The starting design is a 91-residue minibinder modelled against a DUF4440 domain-containing protein, which it meets mainly through its fourth helix and the loop that follows.

Target sequence: MDTETGTRTHAADLEAIRAVVATVERSQQRKDPDAFLALFRPDAVWTTAHGKVLIGLDAISAFTRTVLPAADWSGQVTYEVAHVLFIRPDVAAVKIRQRYLAPDEESEGAPLYVMSRDDDGRWLLTAGQNTEVVES

Starting binder sequence: GIENRRRIRAALREFFRENPDGFDDDQYSEEARRDAERRFRALLARIREWFRRNGVPVSDEELEKRARRFLADMMGLRSPESDEERRERRQ

This is the structural model for those sequences.
């Protein structure tokens, strides 16, 4: 019997969480709203880097389908999982280092995602707060 | 120049503050809800009308360029302020 029962569970859950974040990265780079939106709970909440509040997947979808295909960028976007805090075995706060790299610009974001595991064992985006790292 | 771009960016920020429903599906025709380019064109038309009403001069071409860059910022996928502009601001 595993006395540190969370250790093995966390190893598999960490892999799943990183896979979800990798899918976020790919969906953003490819401007693929369907791939991005498939990661969300229907009741998810989201806040953009400019403070626009989106409640529920319908609102998140309307925003994403307008914005993601139309947004102007040409650089590389990366999402690195900087830390995972398990609030409960099936609920995690995930800190991300988001980077945008172009020939004449670099920028950084520090999003917080709250993710939860559903009854089928899938980890889903439950809440998200985009945050811009501002240089002094 | 730089001052004109900052003015347009500030106006875009004000537009979205005053129009929090600007991305809601019920602001778009059925065709626009199903077509990203049509959605963007409808949004851009609303922004252009707002700019006109608020006396913010901008060409159609410049408005589209700035709006697309502003949307990238909202996704966290920012288009750059040039390195030259950034360096000048910091002096």

On helix 4, binder Leu71, Met74 and Met75 cover a largely nonpolar target patch formed by His50, Phe63, Val67, Leu68 and Ala71, while binder Arg68 hydrogen-bonds to the backbone of target Ala70 and Asp72. In the next loop, Leu77 rests on target Trp73 and Val77, and Arg78 forms salt bridges with target Glu105 and Glu132. Binder Pro20, Phe23 and helix 3 extend the interface over target Lys52 and the stretch from Ala62 to Ala70. All structures and binding changes described here are computational predictions rather than observations. Each trial is made from, and compared with, the best design so far, called the parent.

Trial 1 introduces E81N+D83N. Binder Glu81 only grazes target Glu105, and Asp83 has no consistent partner. The modelled interaction is essentially unchanged, and the parent is kept. Asn83 lies against Glu105 while Asn81 makes no lasting contact, so removing these negative charges near an acidic part of the target brings no evident net benefit.

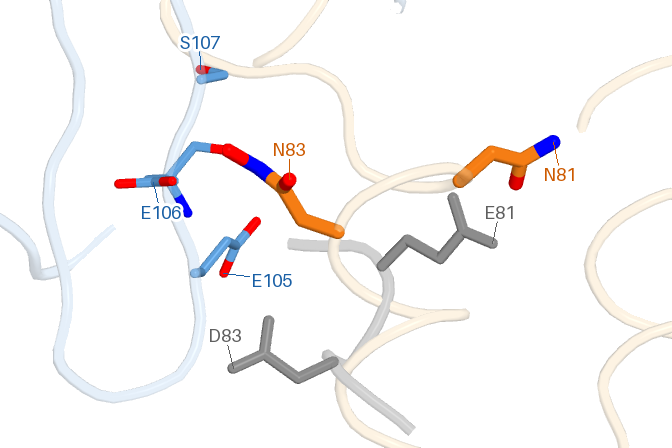
E81N+D83N near target Glu105, Glu106 and Ser107, with the parent overlaid on the new pose, old side chains in gray, new ones in orange and target residues in blue. Each close-up shows one of several predicted models, with close polar atoms joined by dashes; the description keeps to bonds found in a majority of the models.

Trial 2 makes D73Y in helix 4, where the aspartate has only marginal contact with target Ala49 and His50. The variant is predicted to bind better and becomes the parent. Tyr73 sits against both residues, and its ring probably covers a surface that the short, charged aspartate leaves open. Elsewhere, binder Leu77 gains contact with target Gln28 and a backbone hydrogen bond to Gln98. Binder Phe70 leaves His50, and binder Arg39 trades its hydrogen bond to target Thr66 for contact with Arg65.

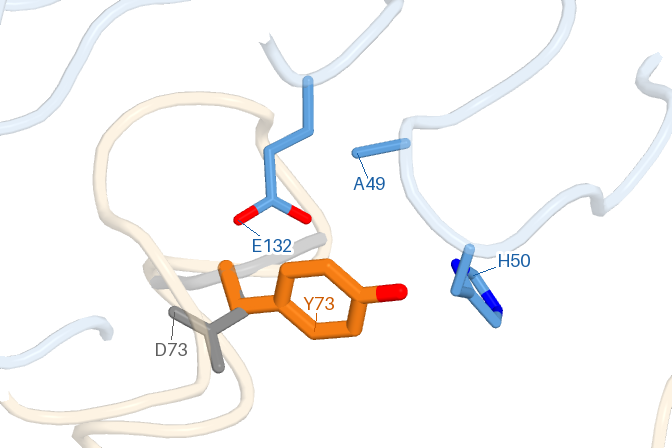
D73Y with target Ala49, His50 and Glu132.

In trial 3, A72V enlarges a binder alanine that brushes target Ala71, Asp72 and Trp73. The substitution is predicted to weaken binding greatly and is dropped. The variant cannot be placed reliably on the target, so its contacts are unknown. A branched side chain may not fit where the helix approaches the target, and valine also favors helices less than alanine does.

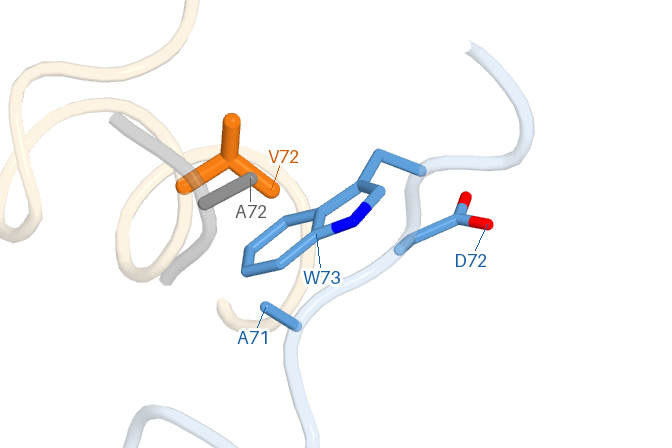
A72V beside target Ala71, Asp72 and Trp73.

Trial 4, F23A, removes a binder loop ring that lies across target Lys52, Ala62, Phe63, Thr66 and Val67. Predicted binding stays about the same, and the parent retains Phe23. Ala23 makes a backbone hydrogen bond to Thr66 and binder Met75 gains one to target Asn130, while binder Arg78 loses contact with target Trp73. The new bonds may compensate, or the ring may contribute less than its broad footprint suggests.

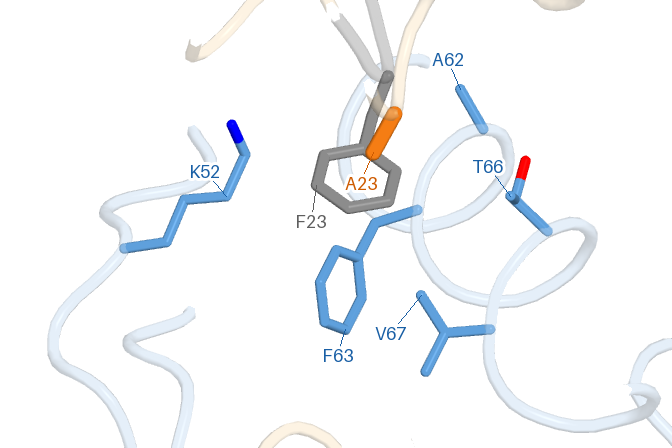
F23A with target Lys52, Ala62, Phe63, Thr66 and Val67.

Trial 5 combines R68Y+M75R. Binder Arg68 hydrogen-bonds to the backbone of target Ala70 and Asp72, and Met75 nestles among target Phe63, Val67 and Leu68. The modelled interaction gets much weaker, and neither substitution is kept. No dependable bound arrangement emerges. Placing a charge on the nonpolar patch is probably costly, as is losing the arginine's bond to Ala70, but the two effects cannot be separated.

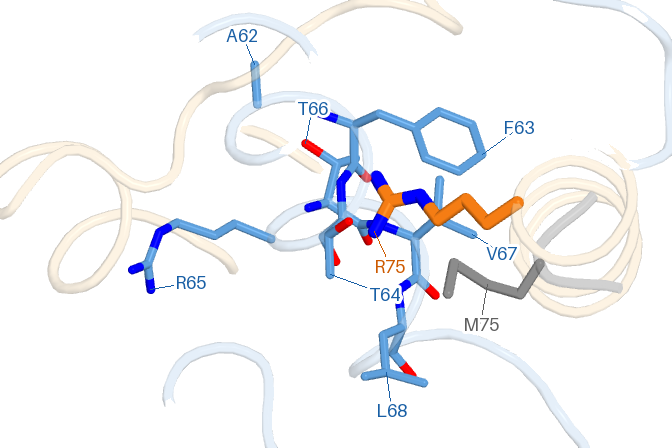
M75R overlaid on the parent's pose, along the target stretch from Ala62 to Leu68.

Trial 6 makes M74N, replacing a binder methionine that rests on target His50 and Phe63. The variant is predicted to bind far worse and is set aside. Its position on the target is uncertain. The likely reason is that a short, polar amide cannot replace methionine's contact with these rings and is costly to remove from water.

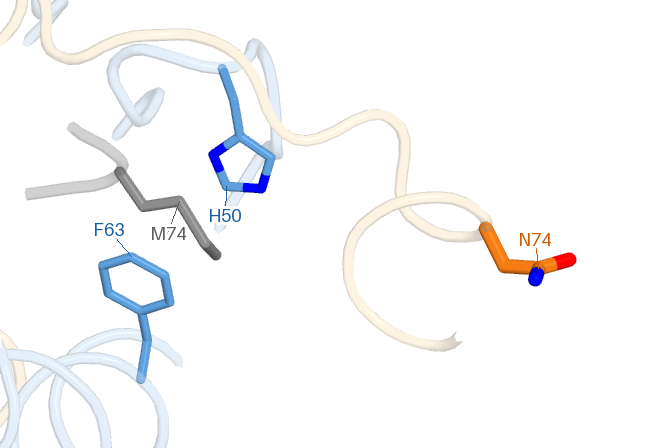
M74N overlaid on the parent's pose, with target His50 and Phe63.

In trial 7, P20Q alters a binder loop residue whose backbone hydrogen-bonds to target Lys52. Binding is predicted to be about equal, so the parent stands. Gln20 keeps the bond and also leans against Lys52, while binder Ala72 gains contact with target Trp73 and binder Met75 a backbone bond to target Asn130. Because the original interaction uses the main chain, the side chain may matter little.

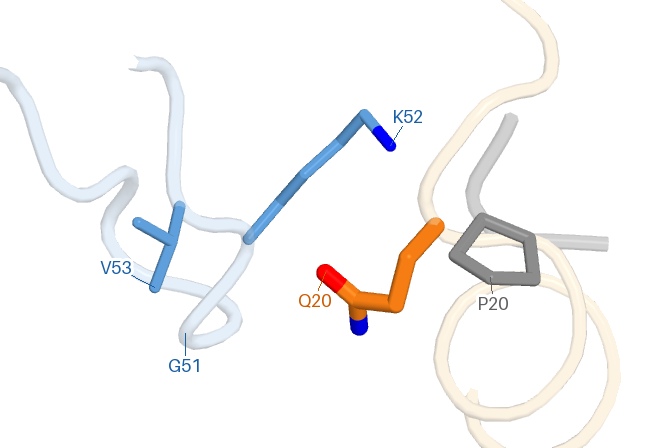
P20Q next to target Gly51, Lys52 and Val53.

Trial 8 introduces L71W at a binder leucine seated against target Val67, Ala70 and Ala71. This is predicted to diminish binding sharply, and the leucine stays. The model finds no convincing placement for the variant. Leucine appears to fit closely against the target helix, probably leaving too little room for an indole ring.

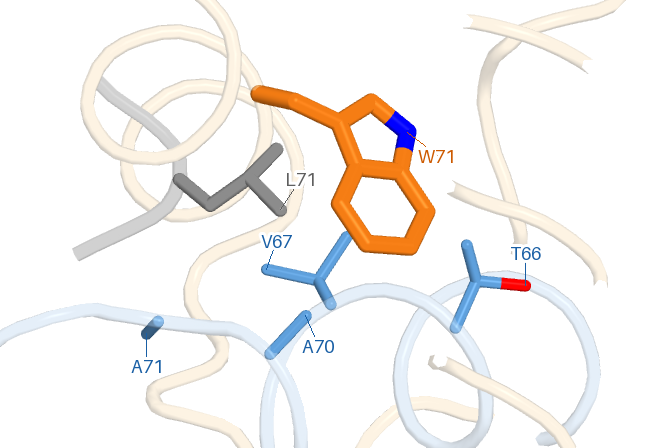
L71W overlaid on the parent's pose, with target Thr66, Val67, Ala70 and Ala71.

Trial 9, L71V+G76K, changes the same leucine together with binder Gly76, which lightly contacts target Ala49, Tyr79, Gln98 and Asn130. The pair is predicted to bind much worse and is not carried forward. The complex is too uncertain for contacts to be assigned. Valine may fall short of the surface that leucine reaches, and lysine may crowd the target or distort the turn after helix 4, but either could account for the loss.

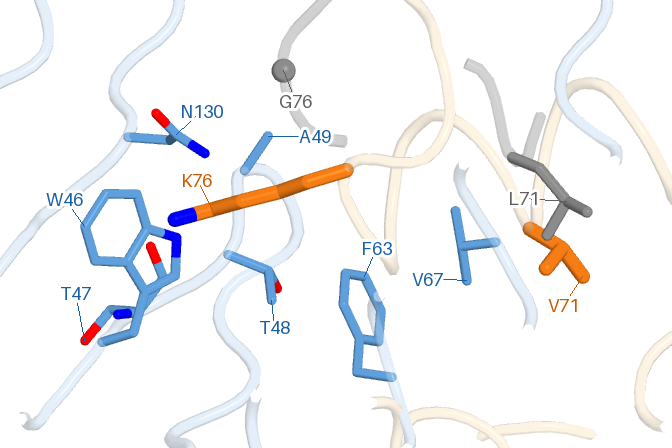
L71V+G76K overlaid on the parent's pose, with target residues including Ala49, Phe63, Val67 and Asn130.

Trial 10 returns to the binder methionine on target His50 and Phe63 with M74W. The modelled interaction gets far weaker, leaving the parent in place. No well-defined binding mode is obtained. Taken with M74N, this suggests that nonpolar character is not sufficient, and that a large, rigid ring cannot follow the shape adopted by methionine.

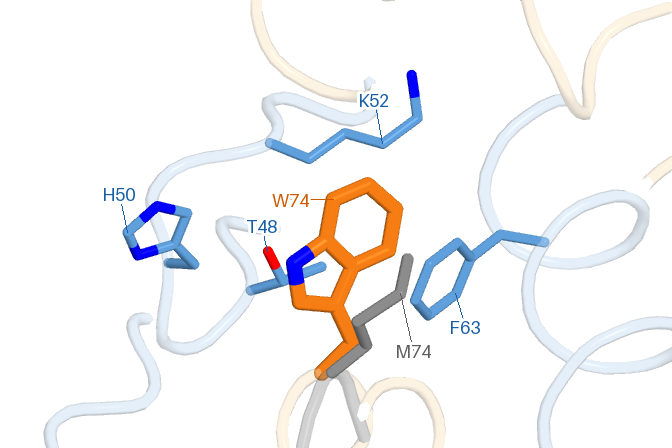
M74W with target Thr48, His50, Lys52 and Phe63.

Trial 11, M74G, removes the side chain facing target His50 and Phe63 altogether. The variant is predicted to bind worse and is not kept. The Gly74 backbone hydrogen-bonds to target Ala49 and His50, and binder Phe70 and Tyr73 add bonds to the same loop. However, binder Leu71 loses target Ala70, and Leu77 loses its bond to target Gln98. The new polar contacts apparently do not repay the lost cover of Phe63, although an empty site seems less harmful than asparagine or tryptophan.

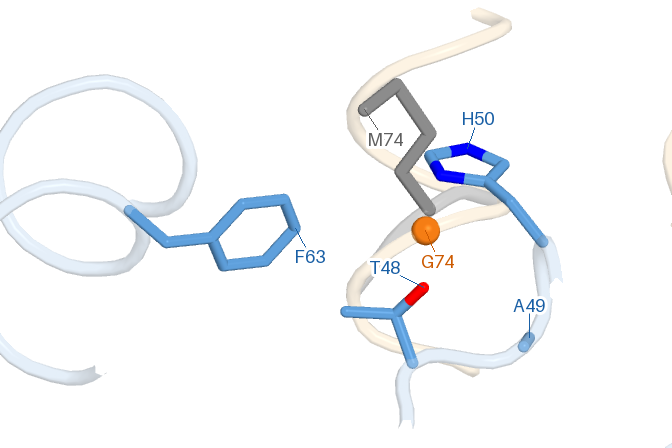
M74G with target Thr48, Ala49, His50 and Phe63.

Trial 12 combines R69E+D83P. In the parent, binder Arg69 forms a salt bridge with target Glu105, and Asp83 skims target Asp104, Glu105 and Glu106. The pair is predicted to strengthen binding, and both substitutions pass into the new parent. Pro83 rests on Glu105, whereas Glu69 lies near the like charge of target Asp72. Binder Arg39 regains its bond to target Thr66 and leaves Arg65, and binder Arg78 leaves target Trp73. An uncharged proline may suit the acidic stretch better than aspartate, but neither substitution is isolated, and the contacts at position 69 do not explain a gain.

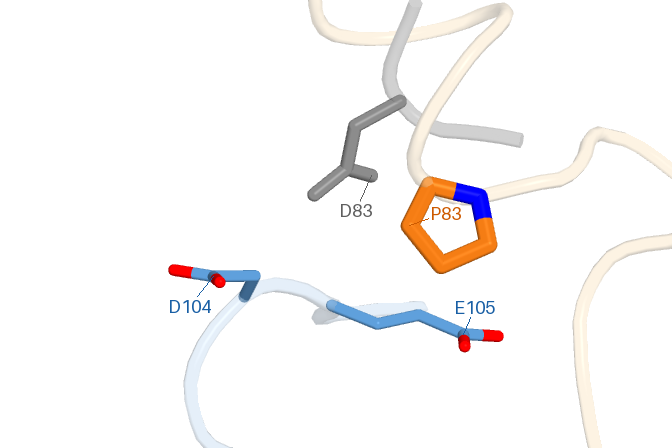
D83P near target Asp104 and Glu105, with the parent overlaid on the new pose.

Trial 13 makes M74E+R86E. Binder Met74 now has a backbone hydrogen bond with target Ala49 as well as its contacts with His50 and Phe63, and Arg86 just reaches target Glu105 and Glu106. The combination is predicted to weaken binding severely and is dropped. Glu74 retains only Phe63, and Glu86 comes close to the like-charged target Glu135. Binder Tyr73 no longer lies against Ala49 and His50, though it gains a backbone bond to the latter. Both a carboxylate against an aromatic face and added repulsion could contribute, in unknown shares.

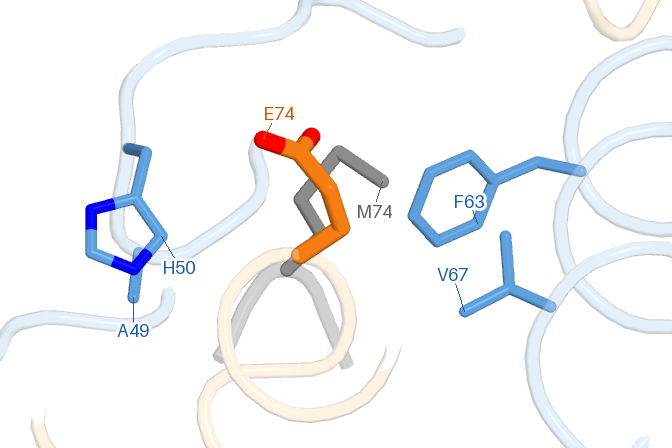
M74E with target Ala49, His50, Phe63 and Val67.

In trial 14, G22V changes a binder loop glycine that has no persistent contact with the target. The substitution is predicted to boost binding, and the variant becomes the parent. Val22 also stays clear of the target, so the contacts do not explain the result. One untested possibility is that valine restricts the loop carrying binder Pro20 and Phe23.

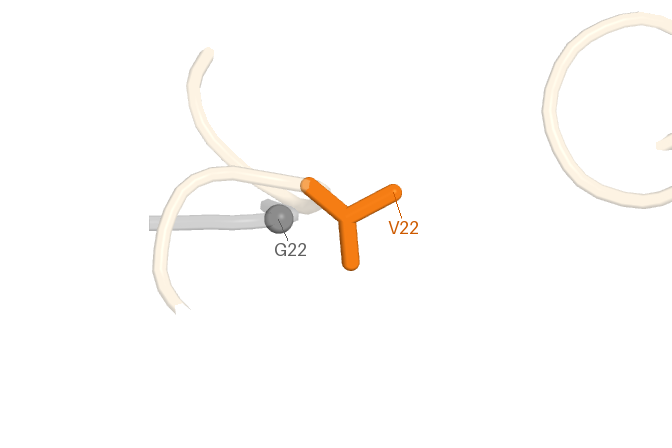
G22V, with no target residue near enough to be drawn.

Trial 15, Y73Q, replaces the binder ring lying on target Ala49 and His50. The modelled interaction gets weaker, and tyrosine is retained. Gln73 makes only glancing contact with these residues. Binder Phe70 returns to His50, binder Ala72 meets target Trp73, and the backbone bond to target Gln98 shifts from binder Leu77 to Gly76. Since neutral glutamine and charged aspartate both trail tyrosine, the advantage probably comes from the ring itself.

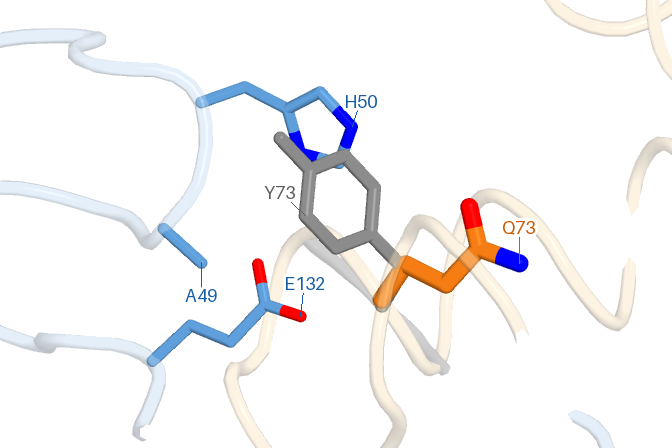
Y73Q with target Ala49, His50 and Glu132.

Trial 16 introduces M74F, where the binder methionine contacts target His50 and Phe63 and bonds through its backbone to Ala49. The variant is predicted to bind worse, and the parent is kept. Phe74 still meets both rings but lacks the bond to Ala49. Its stiffer, wider side chain may hold the backbone away, a milder form of the misfit inferred for tryptophan.

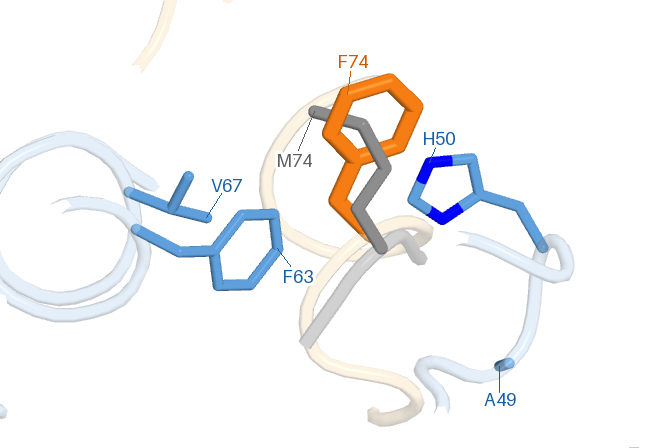
M74F with target Ala49, His50, Phe63 and Val67.

The best design overall is that of trial 14, which carries G22V+R69E+D73Y+D83P. It is predicted to bind far better than the starting design, and its interface is modelled with confidence.

Final binder sequence: GIENRRRIRAALREFFRENPDVFDDDQYSEEARRDAERRFRALLARIREWFRRNGVPVSDEELEKRAREFLAYMMGLRSPESPEERRERRQ

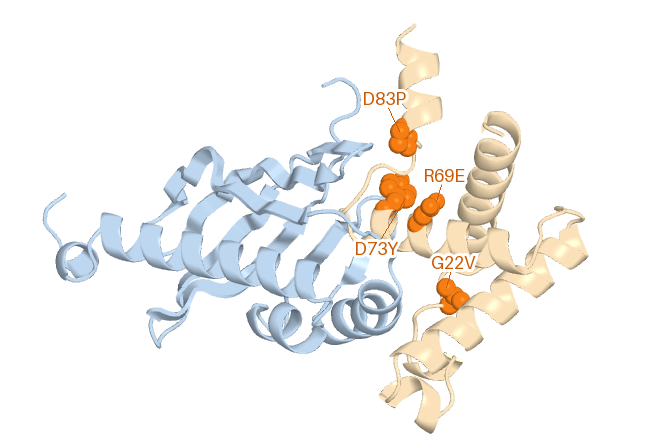
The final complex, with the target in pale blue, the binder in pale orange and the side chains that differ from the start as orange spheres.

Against this target, the predictions favor a binder whose helix 4 presents closely fitted nonpolar side chains to the surface around target His50, Phe63 and Val67. Binder position 74 prefers flexible methionine to every alternative tried, position 71 prefers leucine to tryptophan, position 72 a small alanine, and position 73 a tyrosine ring over target Ala49 and His50. Binder Arg68, Met75 and Gly76 are best retained, although each is changed only as part of a pair. Toward the edges, the predictions favor Val22 and the combination of Glu69 with Pro83, for less clear reasons, and tolerate glutamine at 20 and alanine at 23. They argue against extra bulk at 71, 72 or 74, against leaving 74 without a side chain, and against polar or charged groups facing the target's nonpolar patch.